The target was a bacterial DUF86 domain-containing protein.

Target sequence: MTAIHMEKIYNKFKDIRESIERLRQFAAMPRAEFLKDRDSQDIAGFRLIVATEAAIDTCLHVAAKNLNQVPEGYAGCFKLLGEHHLIDQAVASRLAKMARFRNLLVHRYWEIDYGRMYDIITGDDLADLEIFMKQIGRLFDSAS

Starting minibinder sequence: DKSSPSIRYLIYGAAGLLSFYKHTGDEKAPIIREKLEEIKDFMKKAGKPAFRDVIEYIEYVLSN

The two are predicted to dock like this:
């Protein structure tokens, strides 16, 4: 793993952390207020895309470099890392679902369920992104 | 209700363009960069609260 590839992964982690910090501000909003506030919905959607894409890019890099495999799709990447025990399998399963939600945001944003978006922001899905970064980070620390 | 569709369209369009910029080769990057600068400038002039996070992220991505 070269220093340039390590720097790219750490930049992806920065994208994830900053987006999580912004998204947690919306977690303080009551559900009814979030469902009526289009600005908050649009900012949250944008931040979810940024965070999830950064996690996907990290996953694809690890699959290529550490497993020498090309997974089937974005959700397949998280499942592959879980199957090889590089990340917790329950976290992998939930991140695979989040990757499917990210595809909806990018390709069919007119069909977004903002109740589901609020559940992602206020539930355990943001913590799954933090766990993902921790587990991937340990992989690099132990690669020696 | 009429103000939200165009704002939302622009935000998700910017998200897609940012994704494309970050994953494209050197040949197309300058063209995509120019479009991102144009979107950023438009969003700055429009002054909508929903554009702030998008503007900040465009600036971050383009600064490398």
């Amino acid at each position: 793993m070269t220093a340039i590839h390590m720097e790219k992964i750490y930049n992806k982690f920065k994208d994830i952390r900053e987006s999580i910090e912004r998204l947690r501000q919306f977690a303080a909003m009551p559900r009814a207020e979030f469902l009526k506030d289009r600005d908050s919905q649009d900012i949250a959607g944008f931040r979810l895309i940024v965070a999830t894409e950064a996690a996907i890019d990290t996953c694809l890099h690890v699959a290529a470099k550490n497993l020498n495999q090309v997974p089937e799709g974005y959700a397949g990447c998280f499942k592959l890392l879980g199957e090889h025990h590089l990340i917790d399998q329950a976290v992998a399963s939930r991140l695979a679902k989040m990757a499917r939600f990210r595809n909806l945001l990018v390709h069919r944003y007119w069909e977004i369920d903002y109740g589901r978006m609020y559940d992602i922001i206020t539930g355990d899905d943001l913590a799954d992104l933090e766990i993902f970064m921790k587990q991937i980070g340990r992989l690099f620390d132990s690669a020696s | 209700d009429k103000s939200s569709p165009s704002i939302r369209y622009l935000i998700y369009g910017a998200a897609g363009l940012l994704s494309f910029y970050k994953h494209t080769g050197d040949e197309k990057a300058p063209i995509i960069r120019e479009k991102l600068e144009e979107i950023k400038d438009f969003m700055k002039k429009a002054g909508k609260p929903a554009f702030r996070d998008v503007i900040e992220y465009i600036e971050y991505v383009l600064s490398n």

All structures and binding effects described here came from computational prediction, and none was measured.

Trial 1. Against the starting sequence, D53→E was predicted to give a better binder. In the binder's third helix, D53 had formed salt bridges with target R22 and R47 and packed against both and I43. Glutamate kept both bridges but no longer packed against R47. Its extra methylene may have improved the charge pairing, although no new contact explained the gain. This variant became the parent sequence.

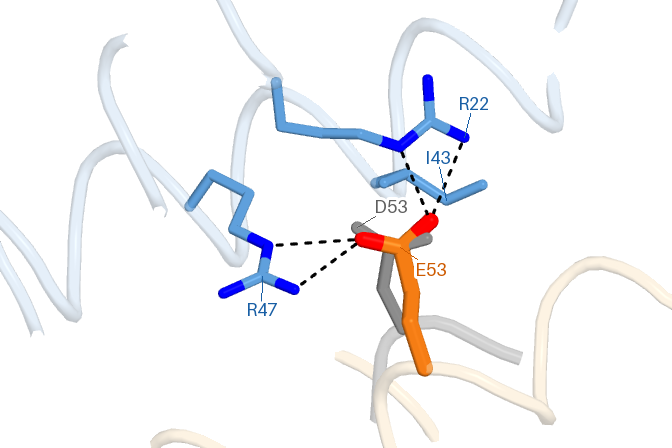
D53→E beside target R22, I43 and R47, with the old side chain gray, the new one orange and target residues blue. Dashes in these pictures mark polar contacts in a single prediction; the text goes by what most predictions agree on, which may be fewer bonds.

Trial 2. With the parent sequence as the baseline, K22→Q lowered predicted affinity. Binder K22, in the first helix, had formed a salt bridge with target E53, whereas neutral glutamine only grazed target K12. Binder R8 also lost its packing against target Y109. The missing charge pair was the likeliest cause, and lysine stayed.

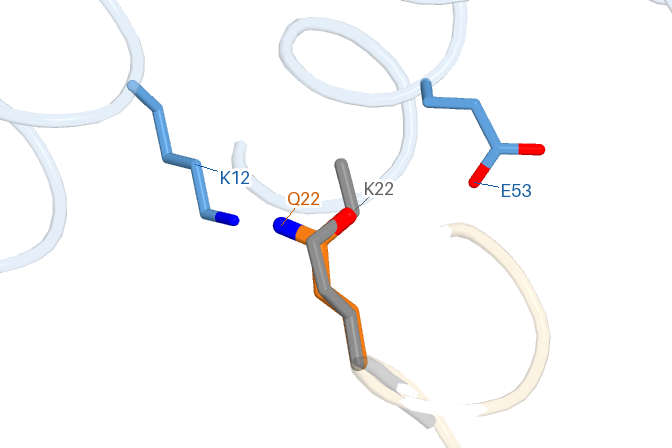
K22→Q with target K12 and E53.

Trial 3. Once P5→Y and I11→K were made, the modelled interaction was severely undermined. No reliable bound arrangement emerged. In the parent's first helix, P5 had only brushed target R38, while I11 had packed against target D42 and F46. A charge beside that phenylalanine was plausibly costly, but the two mutations were not separated. Both were dropped.

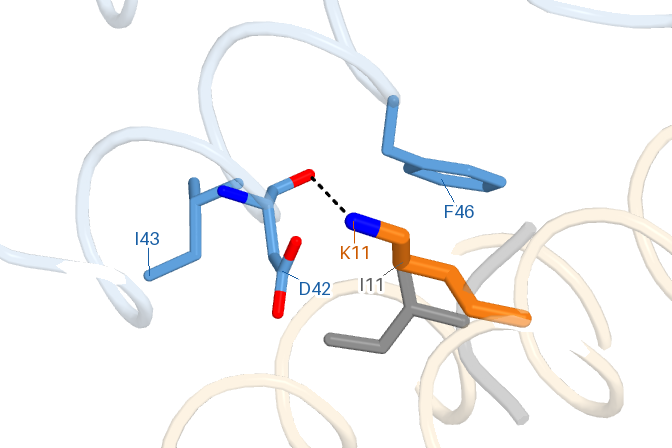
I11→K with target D42, I43 and F46.

Trial 4. The R8→Y variant was expected to bind far less tightly than the parent sequence. It could not be placed on the target with confidence. Binder R8, in the first helix, had made a salt bridge with target D42, hydrogen-bonded to Q41 and Y114, and packed against D42, Y109 and Y114. Tyrosine lacks the charge and multiple hydrogen-bond donors that probably sustained this network, so arginine was retained.

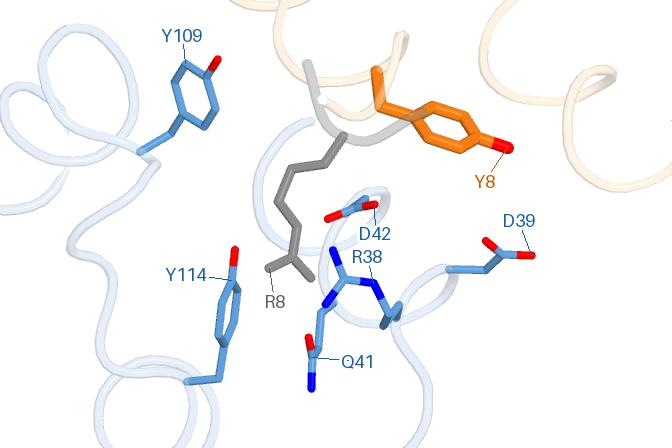
R8→Y, laid onto the parent's pose, with target R38, D39, Q41, D42, Y109 and Y114.

Trial 5. For Y12→I with H23→K, predicted affinity was flagged as sharply down. Binder Y12, in the first helix, had lain against target G45, I49, L105, Y109 and I112; the shorter isoleucine reached only V106 and Y109. Binder H23 had packed against target E53 and D57 and hydrogen-bonded to D57, whereas lysine made just a salt bridge with D57. Binder R8 and K22 also lost contacts. Reduced hydrophobic coverage was one possible cause, and neither mutation was kept.

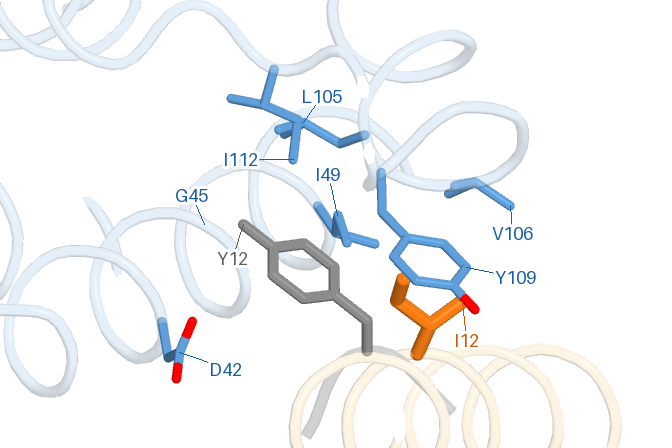
Y12→I with target D42, G45, I49, L105, V106, Y109 and I112.

Trial 6. Against the parent sequence, P5→D with Y9→D was predicted to yield a better binder. Both first-helix positions had previously made only glancing contact. Binder D5 now formed a salt bridge with target R38, and binder D9 hydrogen-bonded to and packed against target Y109. These polar partners probably outweighed the loss of packing between binder Y12 and target I112, though neither mutation could be credited alone. Both entered the parent sequence.

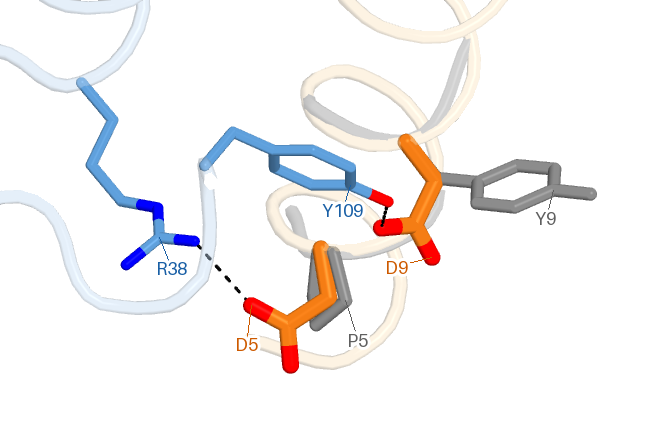
Y9→D and P5→D with target R38 and Y109.

Trial 7. With the updated parent sequence as the baseline, D5→L with V54→I lowered predicted affinity. Leucine gave up the salt bridge to target R38 and found no stable partner. Binder S4 also stopped packing against R38, while binder Y12 regained target I112. In the third helix, isoleucine packed against target F46 as valine had. The contacts pointed toward the lost bridge, without excluding a cost at position 54. The pair was discarded.

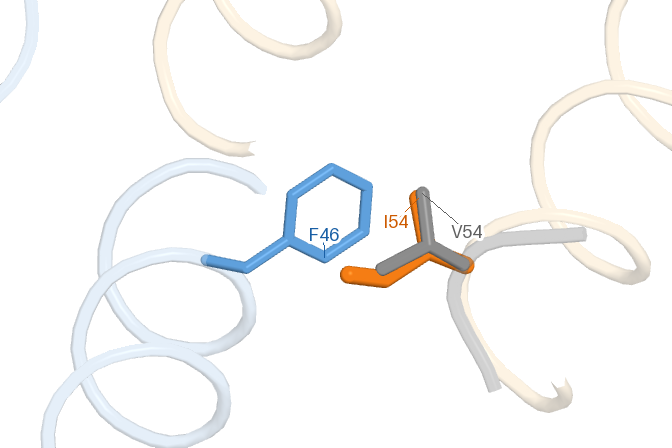
V54→I with target F46.

Trial 8. Once A50→I and E53→K were introduced, the modelled interaction was greatly weakened. Isoleucine in the third helix touched the same target residues as alanine, D39 and I43. Lysine, however, lost both salt bridges and hardly reached target R22 and R47. Binder D9 and H23 also lost some packing. A positive charge facing two arginines seemed the likelier problem, and neither mutation advanced.

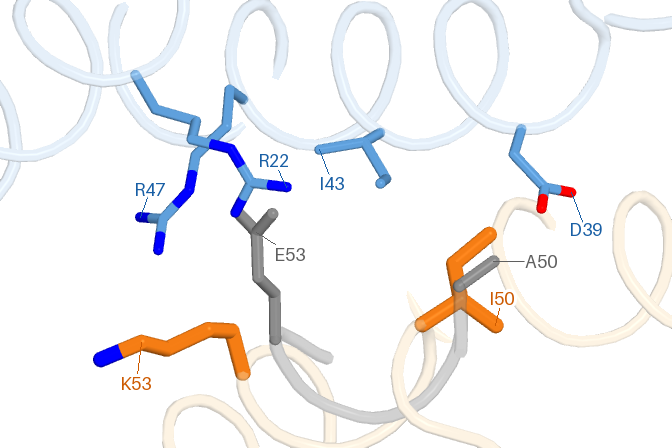
A50→I and E53→K with target R22, D39, I43 and R47.

Trial 9. The Y12→F variant was expected to bind about as well as the parent sequence. Binder Y12 had packed against target I49, L105 and Y109. Phenylalanine kept these and added D42, G45 and I112, while binder A50 lost contact with target I43. The ring therefore appeared to matter more than the hydroxyl. Wider contact brought no clear benefit, and tyrosine stayed.

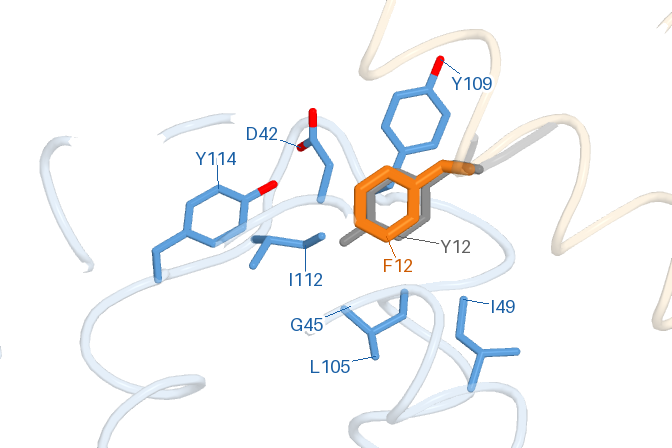
Y12→F with target D42, G45, I49, L105, Y109, I112 and Y114.

Trial 10. For A50→V, predicted affinity was flagged as flat. Valine packed against target D39 and I43, just as alanine had. The site evidently had room for a branched side chain, which added to the suspicion that lysine had caused the loss in trial 8. Alanine was retained.

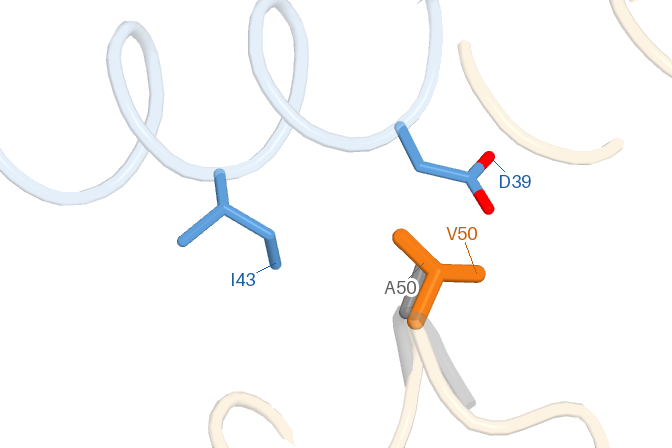
A50→V with target D39 and I43.

Trial 11. Against the parent sequence, Y12→I with Y60→E was predicted to make a much poorer binder. Isoleucine again reached only target V106 and Y109, losing I49 and L105. Binder Y60, in the third helix, had skimmed target N11, K14 and D15; glutamate bridged to K14 but sat near the like charges of D15 and E18. Binder I11 lost target D42, and binder S19 lost its hydrogen bond to target R102. Both the missing ring at position 12 and repulsion could have contributed. The pair was dropped.

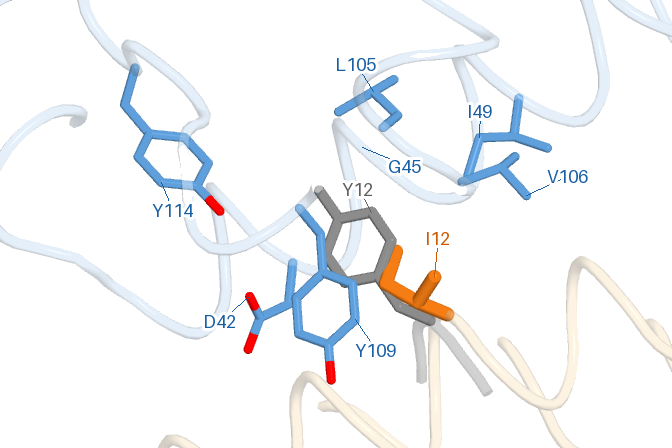
Y12→I with target D42, G45, I49, L105, V106, Y109 and Y114.

Trial 12. With the parent sequence as the baseline, E37→L left predicted affinity essentially level. This position in the binder's second helix made no lasting target contact as either residue, which probably explained the indifference to losing a charge. The mutation was not adopted.

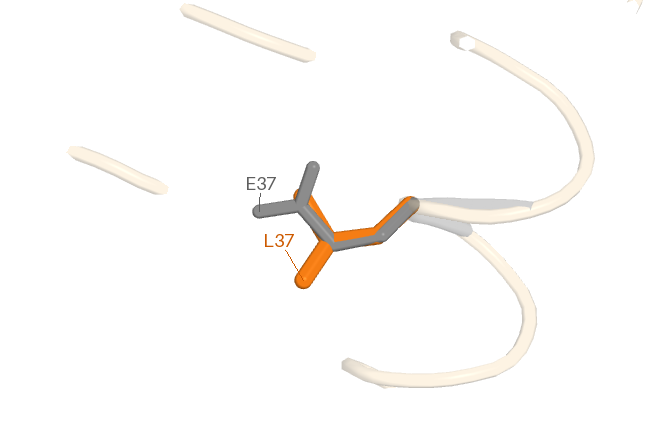
E37→L, with no target residue near enough to draw.

Trial 13. Once S19→G and E53→Q were made, the modelled interaction was undermined. Binder S19, in the first helix, had hydrogen-bonded to target E53 and R102; glycine made neither bond. Glutamine still packed against target R22 and I43 but traded two salt bridges for a hydrogen bond to R47. Binder E56 picked up a bridge to R22, which, amid other packing shifts, apparently did not compensate. Either mutation could have been responsible, and both were set aside.

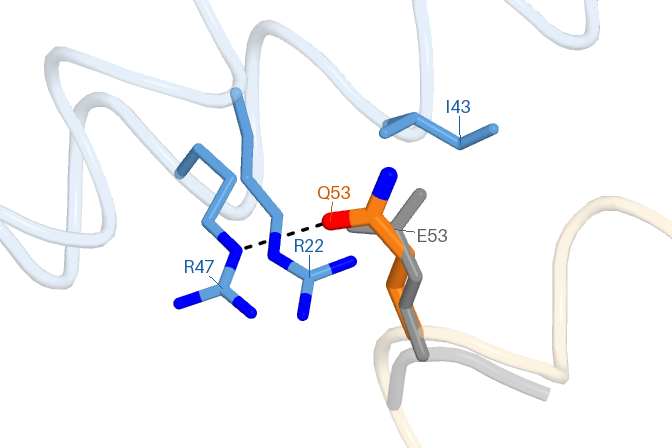
E53→Q with target R22, I43 and R47.

Trial 14. The variant combining Y12→F and E37→L was expected to bind about as tightly as the parent sequence. Phenylalanine again added target D42, G45 and I112 to tyrosine's contacts, and leucine remained away from the target. Two individually neutral mutations were thus neutral together, and the parent sequence stood.

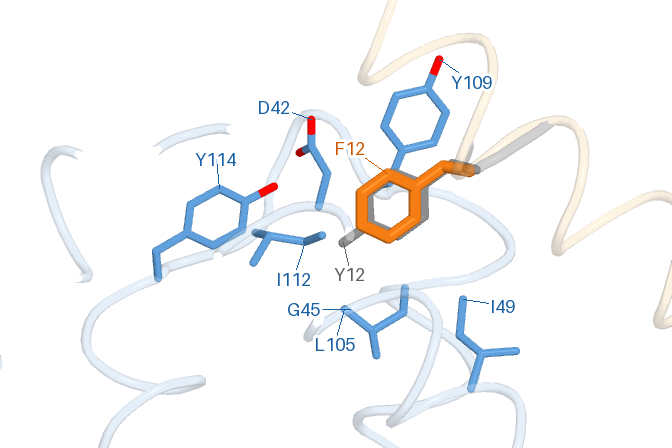
Y12→F with target D42, G45, I49, L105, Y109, I112 and Y114.

Trial 15. For E34→K, the predicted affinity flag was flat. Neither side chain at this second-helix position engaged the target consistently, so the charge reversal presumably had little to act on. Glutamate stayed.

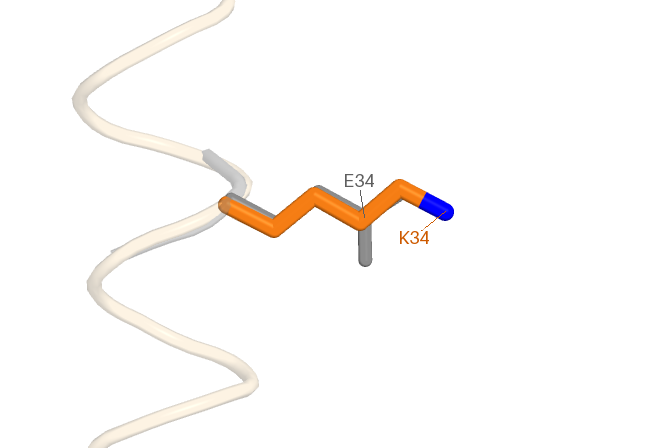
E34→K, with no target residue within drawing range.

Trial 16. Against the parent sequence, K48→L with A50→V was predicted to leave binding about unchanged. Binder position 48, in a loop, had no regular target partner before or after. Valine again reproduced alanine's packing against target D39 and I43. Neither mutation was carried forward.

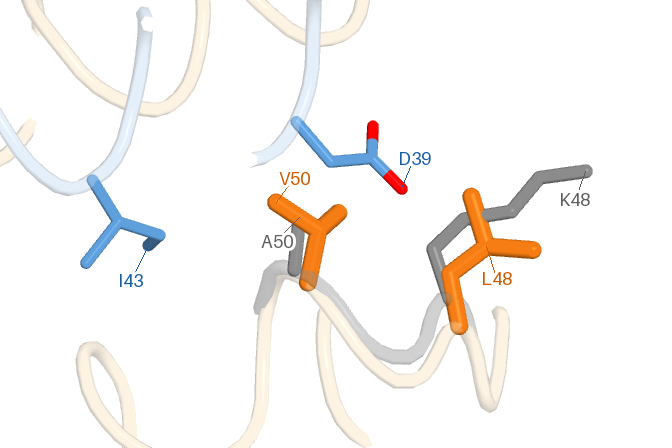
A50→V and K48→L with target D39 and I43.

Trial 17. With the parent sequence as the baseline, L18→I with Y60→F kept predicted affinity about level. Isoleucine in the first helix preserved leucine's packing against target F46. Phenylalanine only skimmed target K14 and D15, much as tyrosine had, and binder K22 came near the like charge of target K12. Both conservative mutations appeared tolerated, but neither was kept.

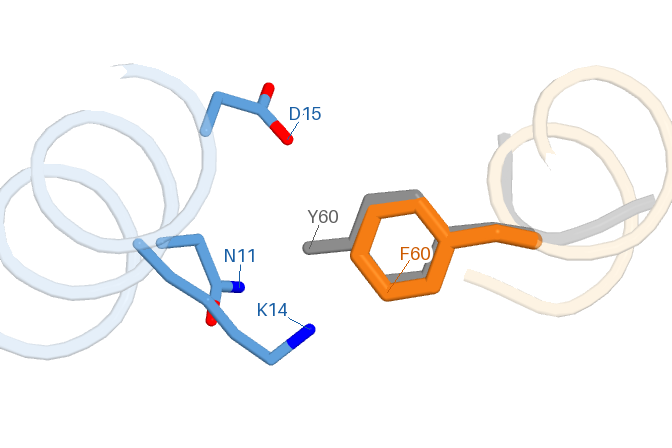
Y60→F with target N11, K14 and D15.

The best design overall came from trial 6 and carried P5→D, Y9→D and D53→E. It was predicted to bind better than the starting sequence, with a confidently modelled interface.

Final sequence: DKSSDSIRDLIYGAAGLLSFYKHTGDEKAPIIREKLEEIKDFMKKAGKPAFREVIEYIEYVLSN

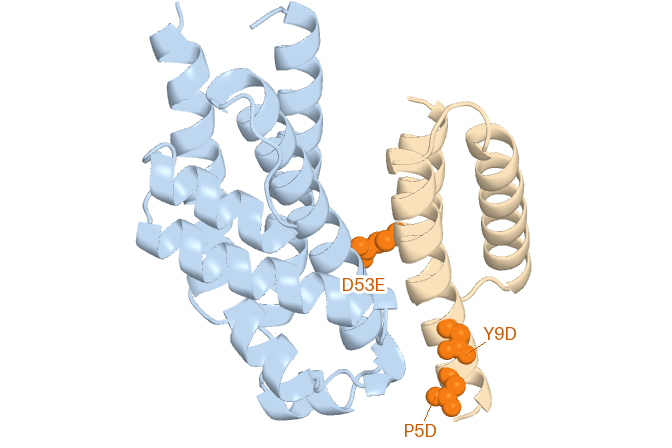
The final complex, with the target pale blue, the binder pale orange and the side chains that differ from the start as orange spheres.

The predictions favored a hydrophobic center ringed by matched polar groups, supplied by the binder's first and third helices. Binder I11, A15, L18, V54 and Y57 covered target F46, and an aromatic ring at binder position 12, tyrosine or phenylalanine, covered target I49, L105 and Y109. Around this center, the models favored binder R8 for target D42, Q41 and Y114, binder K22 for target E53, and glutamate at binder position 53 for target R22 and R47. Aspartates at binder positions 5 and 9, facing target R38 and Y109, were favored as a pair. Binder S19 and H23 added hydrogen bonds, though neither was tested alone.

The clearest mutations to avoid were R8→Y and K22→Q. Evidence from paired mutations also argued against isoleucine at binder position 12, lysine at 11, and removing or reversing the negative charge at 5 or 53. The mutations tried at binder positions 34, 37 and 48, away from the target, and the conservative ones at 18, 50 and 60 offered no predicted gain.